Q: A glutamate on a target loop sits amid several binder side chains, framework and CDR alike. The target is a Streptomyces Imm50 family immunity protein, possibly just one domain: MSASDWHRTLDHLGELGDLYETLPPLNLCDPFYVHFDEREESVTVGFTTTVEPSAPPPGWLENAVNTVEFYLLFSGVAEARVFGWGPAQAQHAGLAVKDGRVLATLGNPGTGVEFRARSVHVSKTRVYKAAVSP

The starting nanobody is: QVQLVESGGGLVQPGGSLRLSCAASGSGARILGMGWYRQAPGEQRESVASMYSDDYKIYADSVKGRFTISRDNAKNTVALQMNSLKPEDTAVYYCHARAKLGRLYFFYWGQGTQVTVSS

Structure prediction before any mutation:
């Protein structure tokens, strides 16, 4: 399963499906937030992308909105590993289905986060203006 | 800083074709995607087509099947093939580019090129 097919791992798209007819490949999205919740056996990963929506909300261009922020909530998480994580932020993310589970990877060569989950869905979506060129 | 140079606009009859080209130049930022917006007089600027990777393209519903965005052999250059042109396609067409340097995003606009479709 390629990075462009990651939508097939999702239980549902939430509001992200209202913005994109076809979701951007995950390698066009930047992970910026990872939250492990051991009690809930969950991981939440926040992403941003500057790929423009195919169906932008009202005021997108007029207000210089340029960023979609969305969160993936992984449930039934097991086998979580964190190695070499630090201030250098992840340059890639991948989702695959293997043996009936979602395998998630985030990071850079030699550093990152890996885990398996029973399921994943989009839990929250926002749009906003991030830094722009003059 | 990235600079965008557009070409290929002009006057064409309904049913005709035009090909727009846009080249990005400059240093520092990595180009993530390039594409086209358009604006007719008295209208809001709208997205026409964008390309982020060879397999990931976005088209406005109004141009699907008629317009094709593609990458030229030279990287950081995109073209828009506009076929079956209609009077409602008349607008100024703006190349845009989205780029990243570190965690910062930069958005660039071309100067625009006029496309006029009239009989």

What surrounds that glutamate?

A: It is target E52, met by binder Y37, S47, Y52 and R98, with each chain numbered sequentially. Every structure and outcome here is predicted, and none is measured.

Q: The first mutant has S to K at position 50 and Y to L at position 56, in CDR2. S50 grazes target E52; Y56 hydrogen-bonds to target T22's backbone and packs against T22 through P25 and V51. Is it predicted to bind better?

A: No, worse, with no reliable pose. Losing the ring against those prolines may matter, but so may the longer lysine.

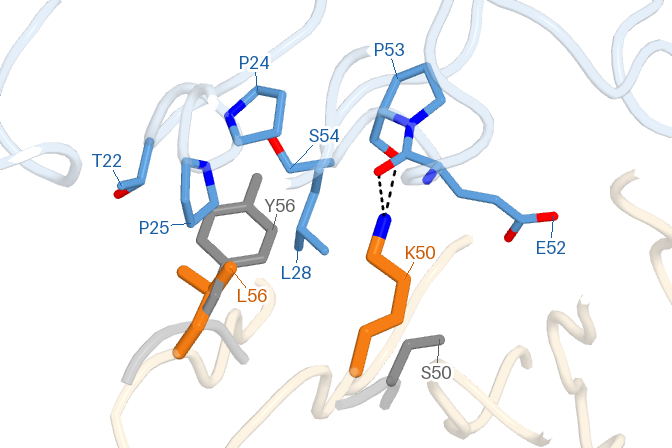
Y to L at position 56 and S to K at position 50, old side chains gray and new orange, near target T22, P25 and E52 in blue. Throughout, dashed lines are the polar contacts of just the one model drawn; the text follows the consensus of the predictions, so the two can differ.

Q: Take R to L at position 98 and R to T at position 103, in CDR3. R98 touches target T50 and salt-bridges E52; R103 hydrogen-bonds to target Q89. Does this at least match the current lead?

A: No, it is predicted to fall short, and its placement is uncertain. Removing either arginine's polar contacts could be responsible.

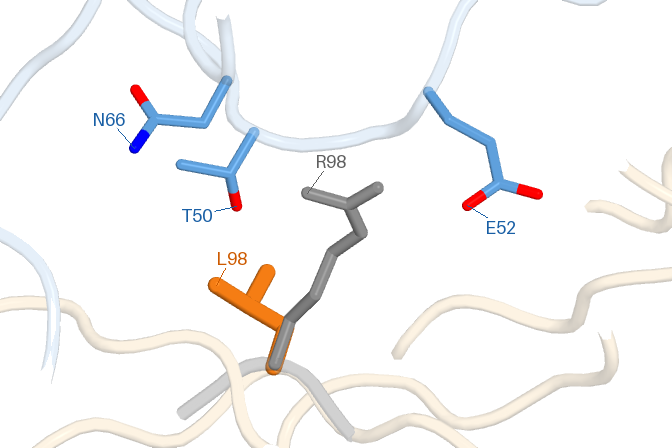
R to L at position 98, overlaid on the earlier pose near target T50 and E52.

Q: Binder Y52 packs against target L28 and V51 and hydrogen-bonds to the backbone of T50 and E52. Does Y to N at position 52 help or harm?

A: It harms predicted binding, leaving no dependable pose. Asparagine can hydrogen-bond, but probably lacks the reach and the nonpolar face.

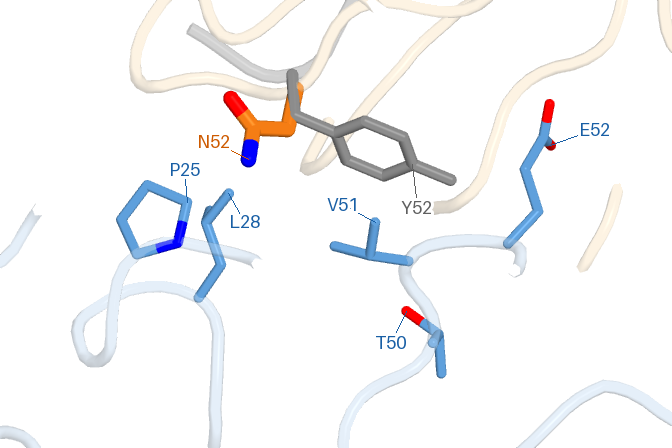
Y to N at position 52, overlaid on the earlier pose near target L28 and V51.

Q: Y108 in CDR3 only brushes target S133. Is Y to D at position 108 an improvement?

A: No, it is predicted comparable and isn't kept. The aspartate makes no lasting contact, suggesting a peripheral position.

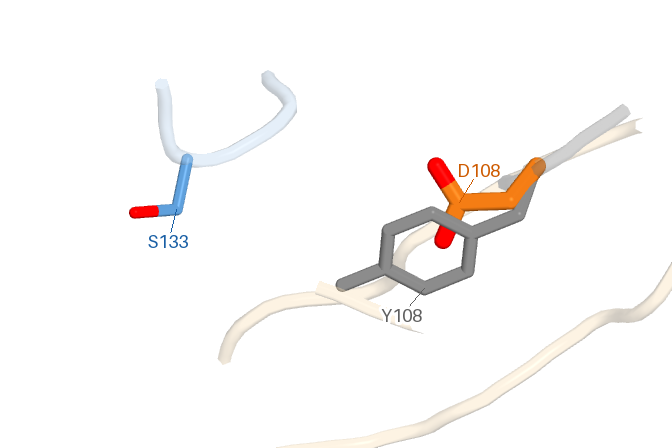
Y to D at position 108, near target S133.

Q: Consider I to T at position 58 with R to L at position 103. I58, in CDR2, rests on target S54, and R103 bonds to target Q89. Does the pair hold up to the current lead?

A: No, it is predicted weaker, without a trustworthy pose. Both mutants replacing R103 fare worse, but neither isolates it.

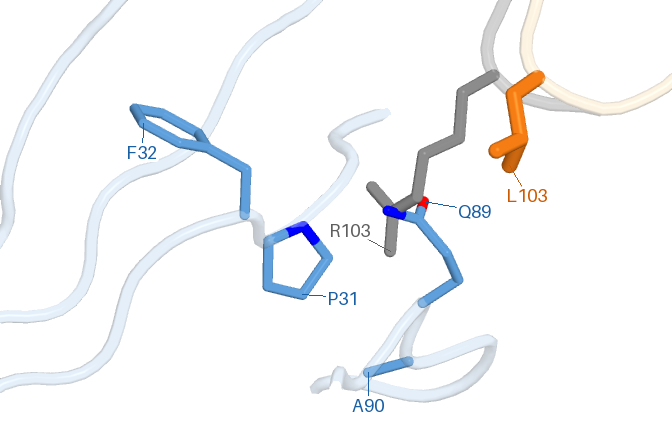
R to L at position 103, near target F32 and Q89.

Q: What about D to E at position 54 with I to M at position 58? Binder D54 has no steady contact, while I58 lies on target S54. Help or harm?

A: The pair is predicted to help and becomes the current lead. Binder E54 stays unengaged and M58 packs on target V51, though binder S47 and Y52 each lose a hydrogen bond to target E52. Flexible methionine may fit better, but the mutations can't be separated.

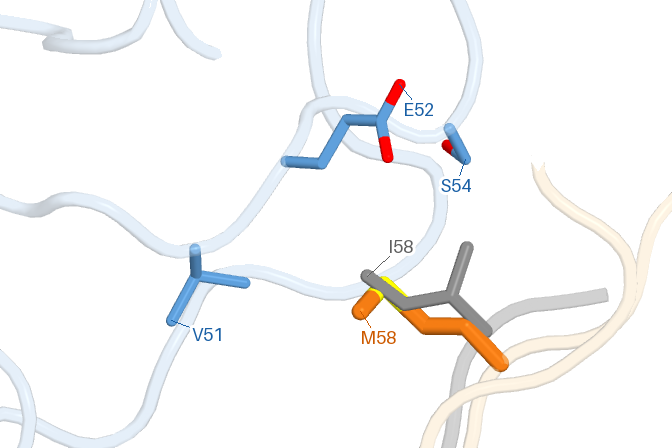
I to M at position 58, near target V51 and S54.

Q: Next is L to E at position 32 with F to W at position 107. L32, in CDR1, has no steady contact; F107, in CDR3, packs against target T50, N66 and V132. Better?

A: No, predicted far worse, with no convincing pose. Tryptophan may be too bulky, or the charge unwelcome on this acidic surface.

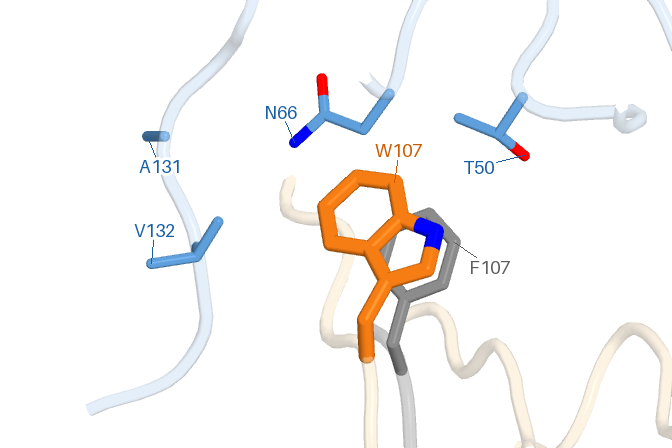
F to W at position 107, near target T50, N66 and V132.

Q: Take Y to R at position 52 and Y to S at position 56. These tyrosines cover target L28, V51 and T22 through P25. Is the mutant at least as good as the current lead?

A: No, it is predicted to fall far short and has no settled pose. Neither replacement offers a ring, which this largely nonpolar patch probably favors.

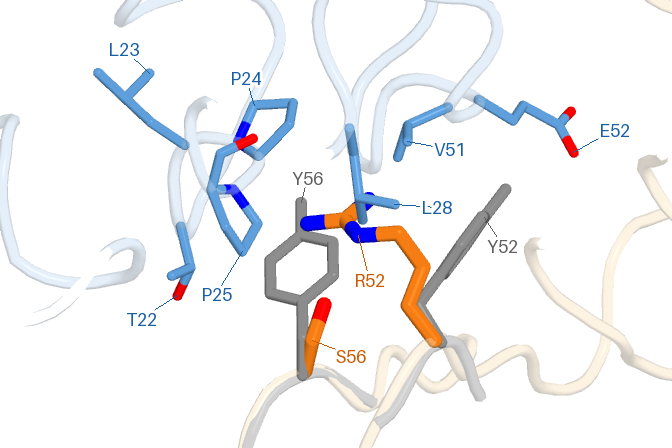
Y to R at position 52 and Y to S at position 56, overlaid on the earlier pose near target P25, L28 and V51.

Q: Does F to G at position 107, removing the ring from target T50, N66 and V132, help or harm?

A: It greatly harms predicted binding, and the pose is uncertain. Glycine probably leaves a gap and loosens the loop.

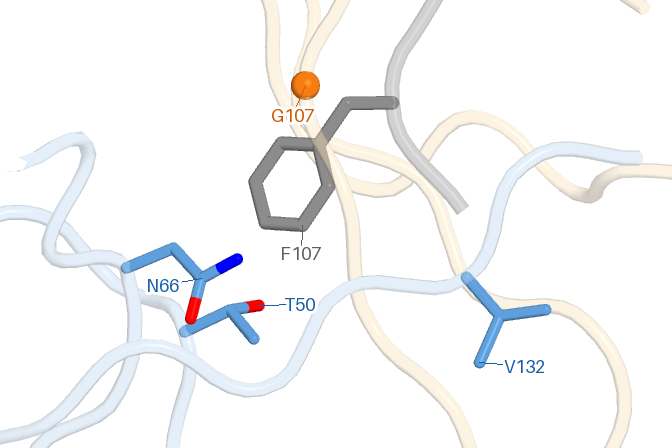
F to G at position 107, near target T50, N66 and V132.

Q: Y105 in CDR3 packs on target T50. Is Y to Q at position 105 the better binder?

A: No, predicted far worse, with no reliable placement. Glutamine is polar but presumably cannot replace a broad, rigid ring.

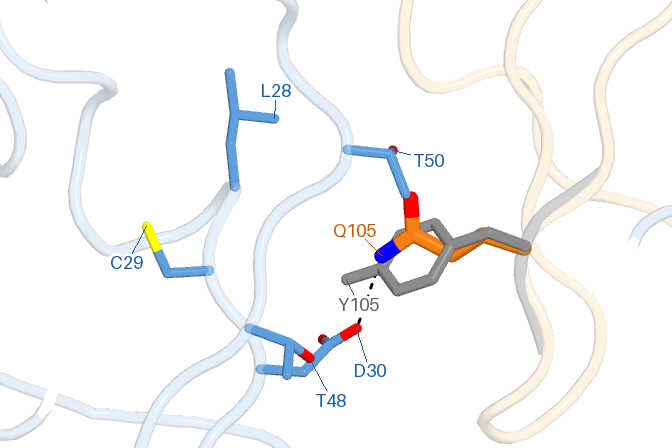
Y to Q at position 105, near target D30, T48 and T50.

Q: Back at the ring on target T50, N66 and V132, does F to I at position 107 measure up to the current lead?

A: Yes, it is predicted to surpass it and takes over. I107 touches only target N66, but binder R45 gains packing on target L61, R98 packs on T50, and Y52 regains its bond to E52's backbone. A compact hydrophobic side chain may let its neighbors settle closer.

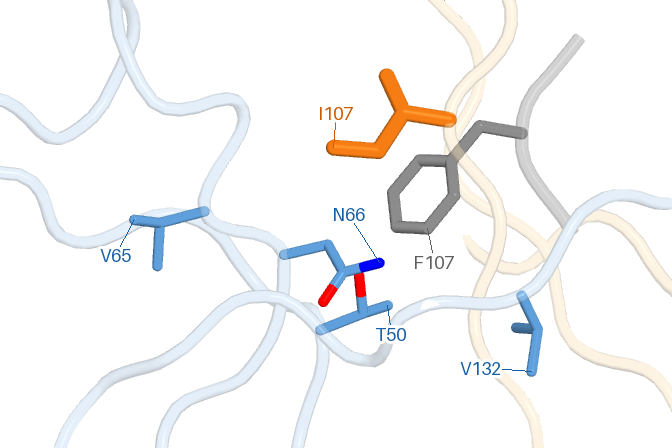
F to I at position 107, near target T50 and N66.

Q: Binder L32 now just skims target T50. Does L to V at position 32 help or harm?

A: It is predicted to help and is carried forward. V32 packs on target T50, binder R98 hydrogen-bonds to T50, and binder M58 and H96 gain packing on target S54 and E52. Salt bridges from binder K64 to target E21 and R98 to E52 disappear. A snugger fit may outweigh them.

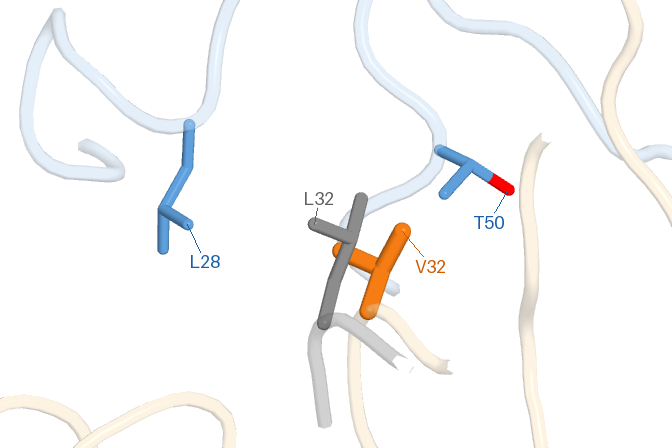
L to V at position 32, near target L28 and T50.

Q: Consider L to N at position 104 with I to L at position 107. L104 packs on target V132, and I107 on target N66. An improvement?

A: Yes, predicted better, making it the current lead. L107 reaches target A64 as well as N66, while N104 has no steady contact and binder H96 leaves target E52. Leucine's shape may fit better, though either mutation could account for the gain.

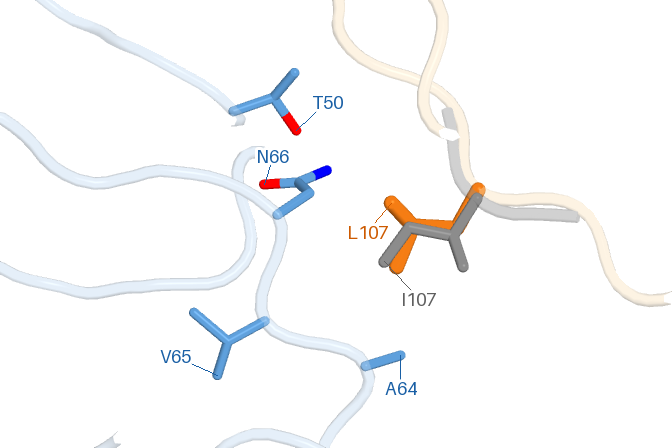
I to L at position 107, near target A64 and N66.

Q: Binder Y105 now hydrogen-bonds to target D30, T48, T49 and N66 and packs against T48 through T50, N66 and T67. Does Y to E at position 105 match the current lead?

A: No, it is predicted far weaker, without a dependable pose. Glutamate lacks the ring and may repel target D30.

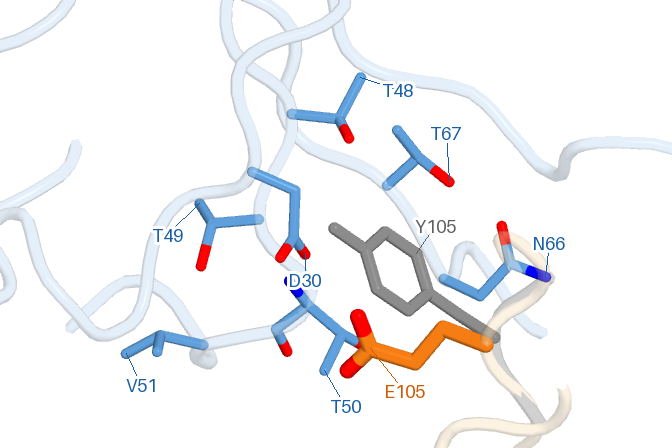
Y to E at position 105, overlaid on the earlier pose near target D30 and T48.

Q: Does Y to H at position 105, amid those same contacts, help or harm?

A: It harms predicted binding greatly, with no clear pose. Histidine has a ring but, like glutamine and glutamate, probably cannot both fill the space and reach tyrosine's partners.

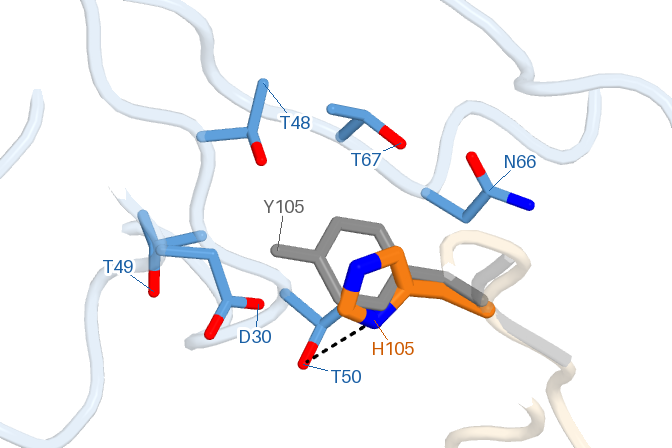
Y to H at position 105, near target D30, T48 and N66.

Q: Binder Y56 still bonds to target T22's backbone and covers T22 through P25 and V51. Is Y to P at position 56 better?

A: No, predicted far worse, with uncertain placement. Proline gives up the aromatic face and hydroxyl, and may distort CDR2.

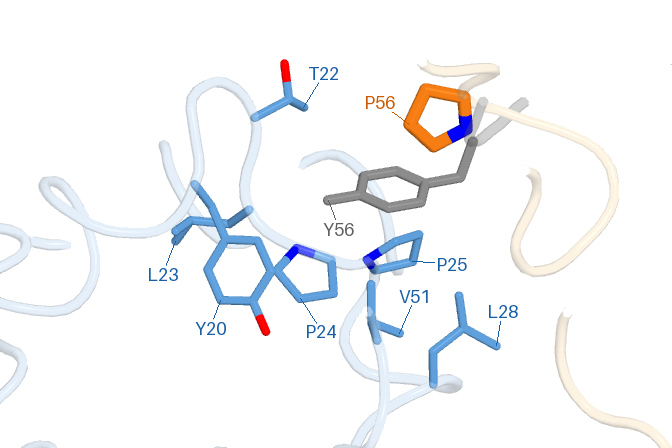
Y to P at position 56, overlaid on the earlier pose near target T22, P24 and P25.

Q: Which design is best overall?

A: The one carrying V32, E54, M58, N104 and L107. It is predicted to bind far better than the start, with a confidently modelled interface: QVQLVESGGGLVQPGGSLRLSCAASGSGARIVGMGWYRQAPGEQRESVASMYSEDYKMYADSVKGRFTISRDNAKNTVALQMNSLKPEDTAVYYCHARAKLGRNYFLYWGQGTQVTVSS

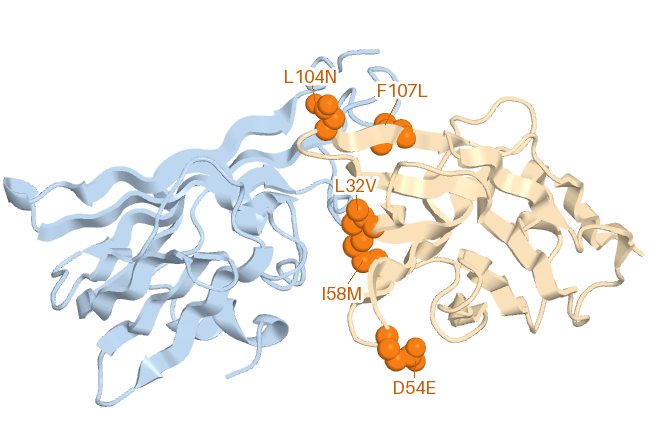
The final complex, target pale blue and binder pale orange, with mutated side chains as orange spheres.

Q: What does this target want from a binder?

A: The predictions favor tyrosines at binder positions 52 and 56, over the target's nonpolar P24, P25, L28 and V51, and at 105, among target D30, T48 and N66. They favor valine at 32 against target T50, and a medium aliphatic side chain at 107 beside target N66. Methionine at 58 also fits, though it appears only alongside another mutation.

The best design retains binder R98 on target T50 and E52, K100 paired with D30, and R103 on Q89. Framework Y37 bonds to target E52 and joins R45 and W109 around target L61.

The predictions argue against replacing those three CDR tyrosines or emptying position 107. Less certainly, since the mutations come in pairs, they disfavor losing the CDR3 arginines, a charge at 32 or tryptophan at 107.